The nanobody in this exercise covers a largely helical surface of a DjlA co-chaperone N-terminal domain-containing protein from Alphaproteobacteria. Small alanines lie here among acidic and basic side chains, with loops at the edge of the patch.

Target sequence: MPSPVQDALIELMIVAASSDTTMTERELARIESLVGRLPVFEDFDMHRIAEVANACADKINGNGGFEEVVEAAIAAVPQKLQDTAYSLAVEVIASDLHTSQEELRFLEFMRDHLRLDRLTTAAIETAARARHRRLPDTLTQG

Starting nanobody: DVQLQASGGGSVQAGGSLRLSCVASQNIFSLYAMGWYRQVPGSQRERVALIGVDRIKYAGSVEGRFTISRDNAKNSIYLQMNNLKPEDSAVYYCRAYTTDSYWGQGTQVTVSS

Computed backbone of the complex, before any changes:
């Protein structure tokens, strides 16, 4: 039986990746990488990522738009995994070179609906920014 | 595939109460978010209540009057509707937020003034 928590976490990453446009092949590969190596996804069938993505798109198009889908996904995540949920969404967004206004609004929407304090969300954001820095031009010009 | 069966609708005078039930064909309620929706003809469905693992959310128009609950042993969710108003008249649906999101058959609630 599929785990609804794992599906919900994947849905949140999918919405994060597609908040401003259709999800790209690069963004899907990034989600696959996270699902393939993080302990929260142990035993998740990788072939189901496309299934979850298609169902997510159908839900967004069918009823209430992306806000209802995101609220339901967050509601399926237990309190002890809400920092994980936020971290995954931030990771997907932070690995893009340019964070869009839509992506920033999505993270704000998540913060408004998750039960996380500002120290925790700020720490997650800061850590993601640190991991995704590129070398400065002065260090690559030799 | 999840099959959902909603029941408990009926006619009631304004100020009255009704309790809706939704039974799932599979034991999924402990693992998924579930919701109650309502729809009047010609309008989009409106979510009135959401119940998840650790949280419950209500539409502003029903907050304080409606209570969603879950009984995992019976694979059921409920919607207790108190202080009903004519504008609460609608077909009510339950929904499971599974990967293949499924709607129950609706149950009619009619509130007369």
């Amino acid at each position: 039986m599929p785990s609804p928590v794992q599906d919900a976490l994947i849905e949140l990453m999918i919405v994060a990746a597609s908040s401003d446009t259709t999800m790209t092949e690069r963004e899907l590969a990034r989600i696959e990488s996270l699902v393939g190596r993080l302990p929260v996804f142990e035993d998740f069938d990788m072939h189901r990522i496309a299934e979850v993505a298609n169902a997510c798109a159908d839900k967004i198009n069918g009823n209430g738009g992306f806000e209802e889908v995101v609220e339901a996904a967050i509601a399926a995540v237990p309190q002890k995994l809400q920092d994980t949920a936020y971290s995954l969404a931030v990771e997907v967004i932070a690995s893009d070179l340019h964070t869009s206004q839509e992506e920033l609004r999505f993270l704000e929407f998540m913060r408004d609906h998750l039960r996380l304090d500002r120290l925790t969300t700020a720490a997650i954001e800061t850590a993601a920014r640190a991991r995704h820095r590129r070398l400065p031009d002065t260090l690559t010009q030799g | 595939d999840v099959q959902l069966q909603a029941s408990g609708g009926g006619s009631v005078q304004a100020g009255g109460s009704l309790r809706l039930s939704c039974v799932a064909s599979q034991n999924i309620f402990s693992l998924y978010a579930m919701g109650w929706y309502r729809q009047v003809p010609g309008s989009q469905r409106e979510r009135v209540a959401l119940i998840g693992v650790d949280r419950i959310k209500y539409a502003g128009s029903v907050e304080g009057r409606f209570t969603i609950s879950r009984d995992n042993a019976k694979n059921s969710i409920y919607l207790q509707m108190n202080n009903l108003k004519p504008e609460d008249s609608a077909v009510y649906y339950c929904r499971a937020y599974t990967t293949d999101s499924y709607w129950g058959q609706g149950t009619q609630v009619t509130v007369s003034s």

All structures and binding outcomes here come from computation, and none has been measured. Residues are numbered sequentially along each chain, not by an antibody scheme. Each candidate is made from, and compared with, the leading design at that point, called the incumbent.

The first candidate changes aspartate 54 to tryptophan in CDR2 and serine 101 to isoleucine in CDR3. Predicted affinity falls sharply. In the incumbent, Asp54 hydrogen-bonds to the backbone of target Gln79, and Ser101 rests against target Lys59. The candidate cannot be placed reliably on the target. Both replacements are bulkier and greasier, but either could be responsible.

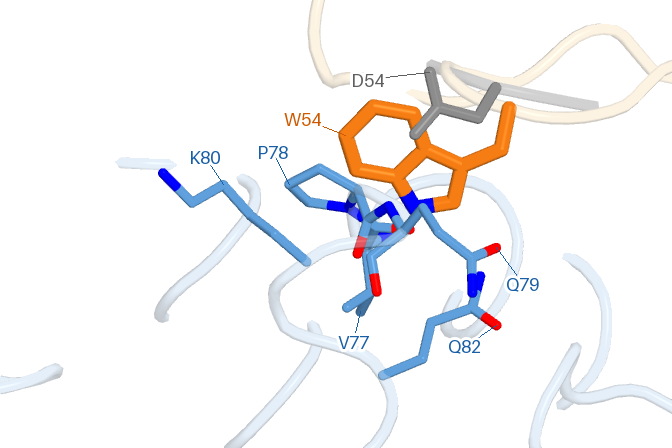
Aspartate 54 to tryptophan, overlaid on the incumbent's pose near target Pro78 and Gln79, with the old side chain gray, the new one orange and target residues blue. In every panel, a dashed line is a polar contact in that particular model; the description keeps to bonds found in a majority of the models.

Mutating tyrosine 32 to leucine in CDR1 leaves predicted affinity about the same. Either side chain lies against target Pro4, suggesting that a nonpolar group suffices for this contact. Elsewhere, binder Ala33 reaches target Ala75 and binder Arg55 hydrogen-bonds to target Gln82, while binder Arg47 loses its packing with target Glu68. The starting design stays.

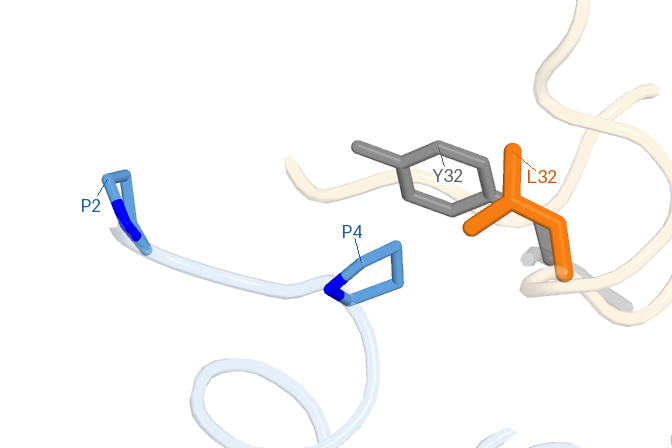
Tyrosine 32 to leucine, beside target Pro2 and Pro4.

Next come valine 53 to methionine in CDR2 and threonine 99 to histidine in CDR3. The modelled interface deteriorates severely. Val53 had a backbone hydrogen bond to target Ala75 and nestled against Ala76 and Pro78, while Thr99 hydrogen-bonded to target Asp7 and touched Val52. No dependable binding arrangement emerges. Both original residues are compact and branched, so larger ones may not fit at one or both sites.

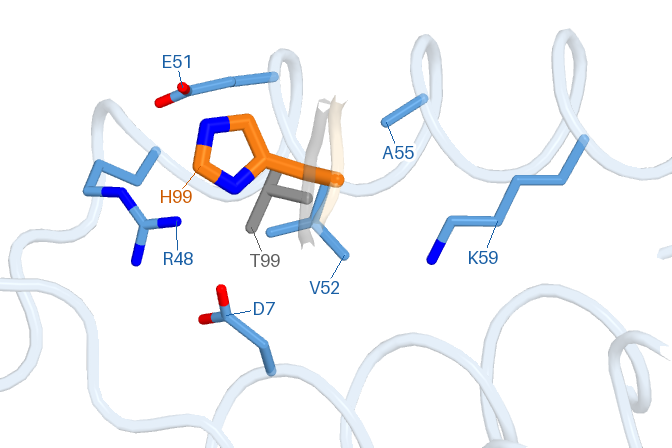
Threonine 99 to histidine, with target Asp7, Glu51, Val52, Ala55 and Lys59.

A candidate combining tyrosine 32 to lysine with threonine 99 to tyrosine is predicted to bind far more weakly. Its position on the target is too uncertain to read contacts from. Lysine removes the ring beside target Pro4, and tyrosine might crowd the space by target Asp7 and Val52, but the two effects cannot be separated here.

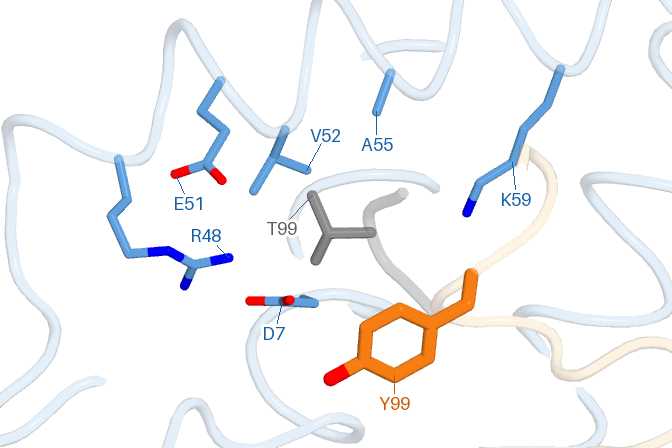
Threonine 99 to tyrosine, overlaid on the incumbent's pose near target Asp7, Val52 and Ala55.

On its own, serine 101 to arginine is expected to reduce affinity. The small serine sat against target Lys59, and with arginine the complex is no longer modelled with confidence. A long, positive side chain beside a lysine plausibly brings both crowding and repulsion.

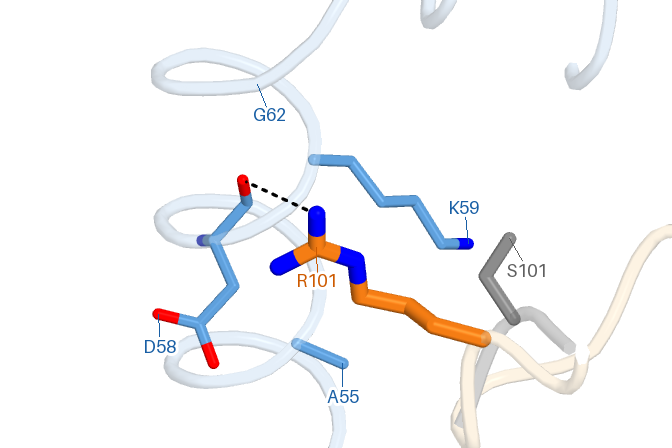
Serine 101 to arginine, near target Asp58 and Lys59.

With aspartate 100 to tyrosine in CDR3, predicted affinity rises sharply. Asp100 held a negative charge close to target Glu51. Tyrosine instead hydrogen-bonds to that glutamate and lies against both it and target Ala55, so a likely repulsion becomes a favorable contact. Binder Thr99 also gains a backbone hydrogen bond to target Lys59, while binder Arg47 loses its packing with target Glu68. This candidate becomes the incumbent.

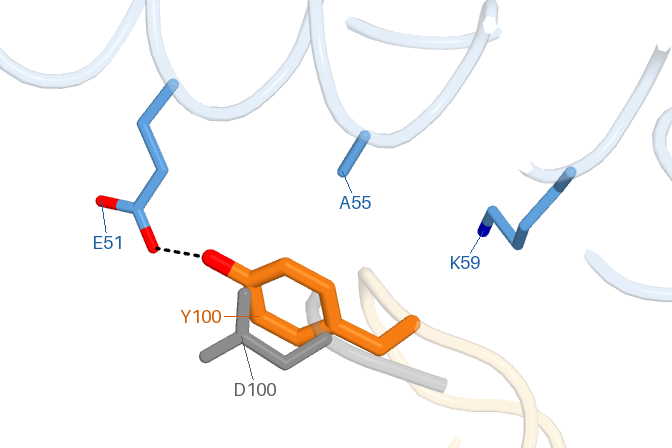
Aspartate 100 to tyrosine, with target Glu51, Ala55 and Lys59.

Tyrosine 32 to lysine, now tested alone, lowers predicted affinity. In the new incumbent's model, Tyr32 is extensively engaged, touching target Pro4, Asp7, Ala8, Ala72, Ala73 and Ala76 and hydrogen-bonding to the Ala8 backbone. Lysine keeps only Pro4 and Ala76. It appears to give up the ring's broad coverage without finding a polar partner in return.

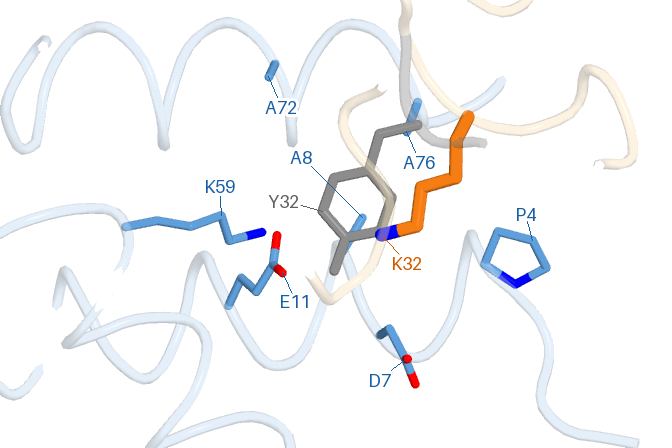
Tyrosine 32 to lysine, among target Pro4, Asp7, Ala8, Ala72 and Ala76.

When tyrosine 32 to lysine is paired with aspartate 54 to asparagine, the modelled interface deteriorates greatly, and no reliable pose is found. Asp54 had hydrogen-bonded to the backbone of target Gln79 and, through its own backbone, to target Arg115. The drop exceeds that for lysine alone, hinting that the negative charge matters. Asparagine has a similar shape but is a weaker hydrogen-bond acceptor.

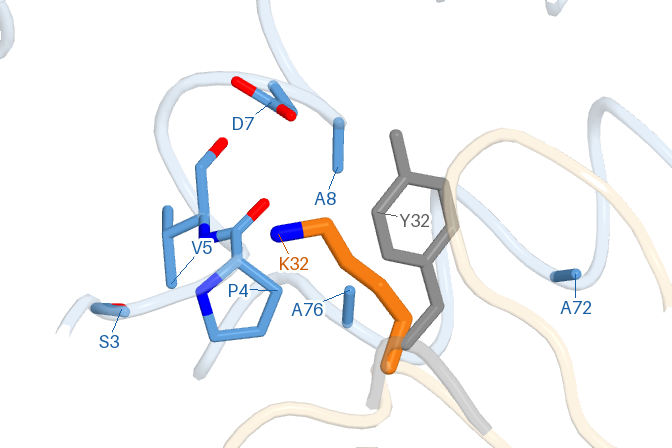
Tyrosine 32 to lysine, overlaid on the incumbent's pose near target Pro4, Ala8, Ala72 and Ala76.

Leucine 50 to isoleucine in CDR2, together with aspartate 54 to asparagine, is also predicted to bind much more weakly. Leu50 only grazed target Glu71 and Ala75, and this candidate has no trustworthy placement. Suspicion again falls on the loss of Asp54, though that mutation is never tested alone.

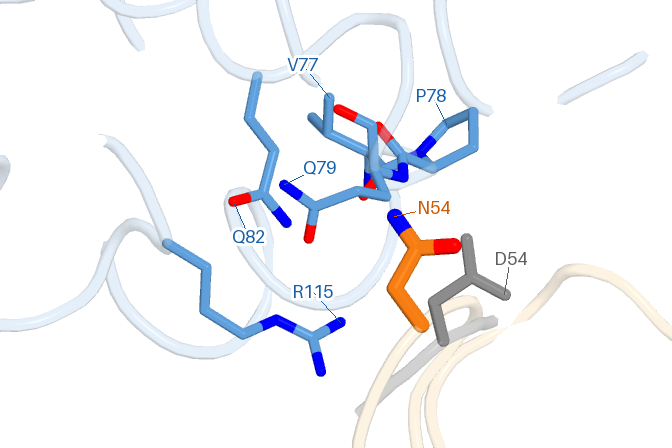
Aspartate 54 to asparagine, overlaid on the incumbent's pose near target Gln79, Gln82 and Arg115.

Changing tyrosine 32 to arginine makes little difference to predicted affinity. Arginine keeps contact with target Pro4, Ala8 and Ala76 and forms a salt bridge with Glu11, although it also approaches the target's positive Lys59. The salt bridge, which lysine did not make, may offset the lost ring contacts. The incumbent keeps its tyrosine.

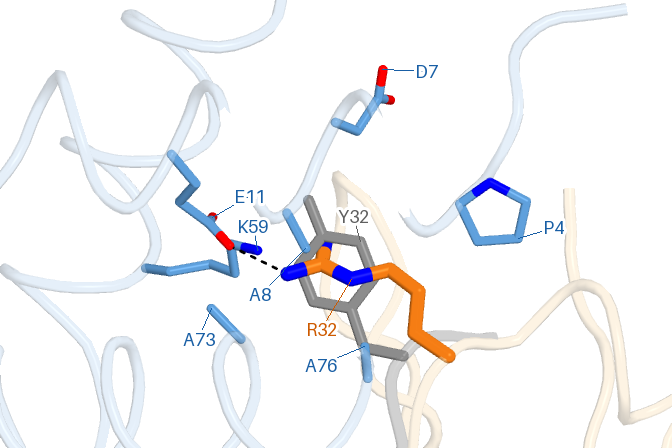
Tyrosine 32 to arginine, with target Pro4, Ala8, Glu11, Lys59 and Ala76.

Arginine 95 to aspartate in CDR3 is expected to reduce affinity greatly. Arg95 formed a salt bridge with target Glu68, whereas aspartate finds no steady partner. Binder Tyr37 also loses its hydrogen bond and packing with Glu68, and binder Thr99 leaves target Val52. New contacts from binder Arg47 to target Glu68 and binder Ala33 to target Ala76 evidently do not compensate. The charge reversal seems to disrupt a whole local network.

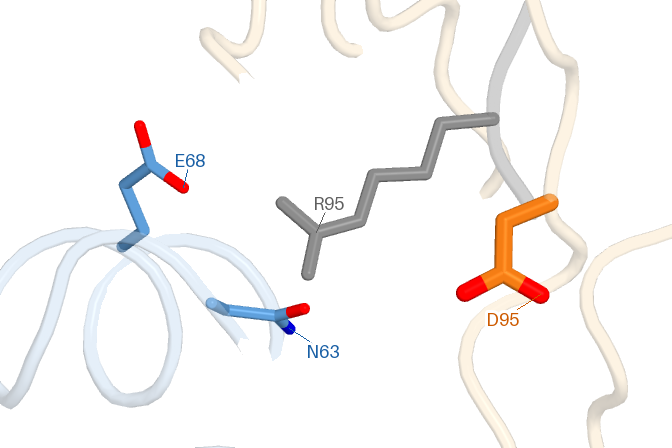
Arginine 95 to aspartate, near target Asn63 and Glu68.

The candidate carrying serine 101 to asparagine is predicted to bind more weakly. Both residues touch target Lys59, so the contacts do not explain the decline. Taken with the arginine result, it suggests that this position prefers a small side chain, even when the alternative is uncharged.

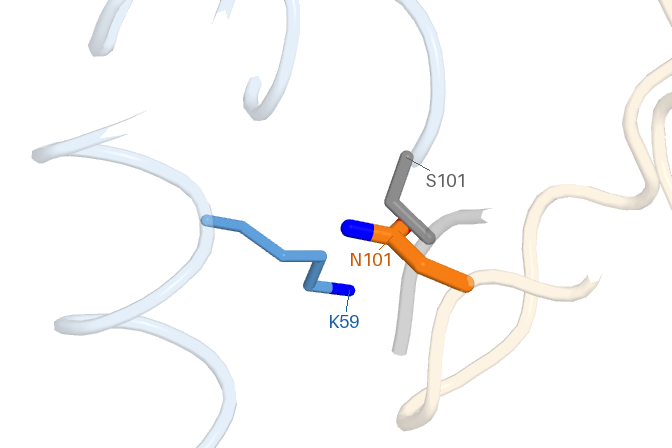
Serine 101 to asparagine, beside target Lys59.

For phenylalanine 29 to isoleucine in CDR1 with tyrosine 97 to arginine in CDR3, predicted affinity falls steeply. Phe29 merely brushed target Met1 and Pro4, while Tyr97 lay against target Ala72. The candidate settles into no convincing pose. Replacing a ring with a charge beside that alanine is a plausible cause, but the isoleucine may contribute.

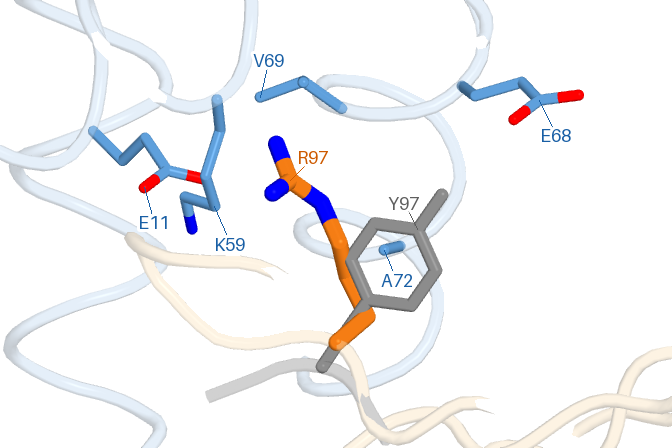
Tyrosine 97 to arginine, overlaid on the incumbent's pose near target Lys59, Glu68 and Ala72.

Phenylalanine 29 to arginine is expected to enhance affinity. The arginine just skims target Pro4 and no longer reaches Met1, so direct contacts do not account for the gain. A polar residue may simply suit this peripheral site. The candidate becomes the incumbent, retaining Tyr100.

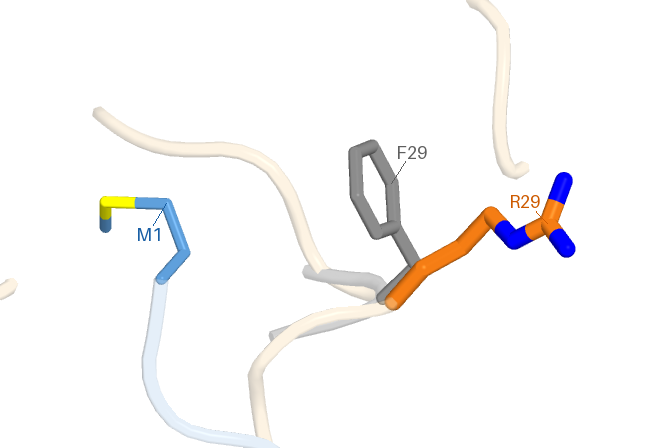
Phenylalanine 29 to arginine, near target Met1.

With tyrosine 97 to phenylalanine and threonine 99 to valine, the modelled interface improves. Phe97 keeps the contact with target Ala72 and adds Glu68. Val99 gives up the hydrogen bond to target Asp7 but nestles against Asp7, Val52 and Ala55, preserving its backbone bond to Lys59. Binder Tyr32 also gains a hydrogen bond to the backbone of target Asp7. Each mutation sheds a hydroxyl while roughly keeping its shape, which may favor nonpolar packing, though neither can be credited separately. Both are carried forward.

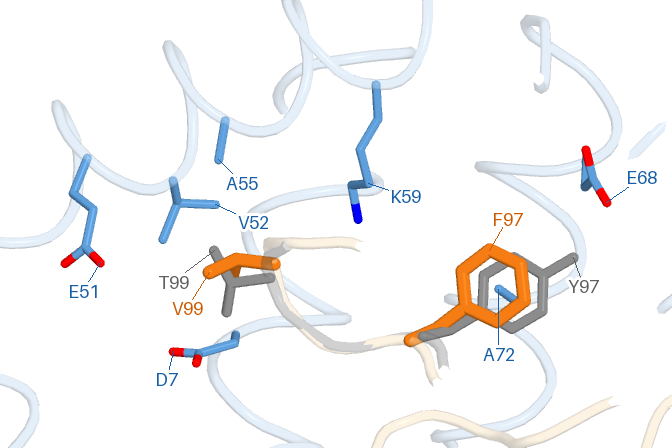
Threonine 99 to valine and tyrosine 97 to phenylalanine, with target Asp7, Val52, Ala55, Lys59, Glu68 and Ala72.

This incumbent is the best design overall, carrying Arg29, Phe97, Val99 and Tyr100. It has a confidently modelled interface and is predicted to bind far more tightly than the starting nanobody.

Final nanobody: DVQLQASGGGSVQAGGSLRLSCVASQNIRSLYAMGWYRQVPGSQRERVALIGVDRIKYAGSVEGRFTISRDNAKNSIYLQMNNLKPEDSAVYYCRAFTVYSYWGQGTQVTVSS

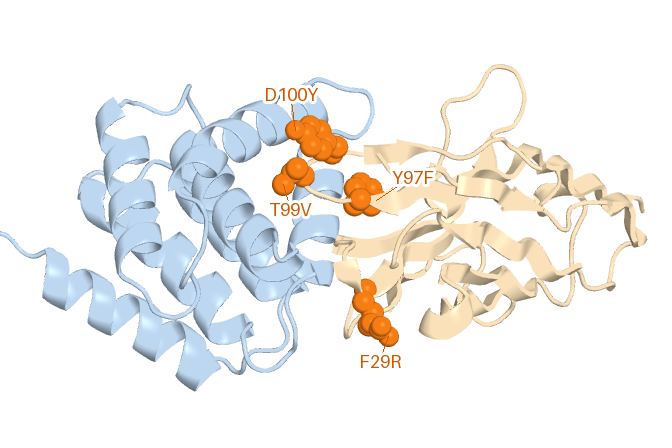
The final complex, with the target pale blue, the binder pale orange and the side chains that differ from the start as orange spheres.

Against this target, the predictions favor complementing its acidic residues. Binder Tyr100 offers a hydrogen bond and a ring to target Glu51, and binder Arg95, supported by Tyr37, engages target Glu68. The binder's Arg47 and Lys57 pair with target Glu71, although neither was varied.

The target's alanine-rich patches appear to suit closely fitting side chains: phenylalanine at binder position 97, compact valines at 53 and 99, and tyrosine at 32, where arginine is also tolerated. The predictions further favor a small serine at 101, arginine at the peripheral position 29, and probably aspartate at 54. They disfavor negative charge at 95 or 100, lysine at 32 and larger residues at 101, with weaker evidence, from paired mutations only, against bulk at 53 or 99 and charge at 97.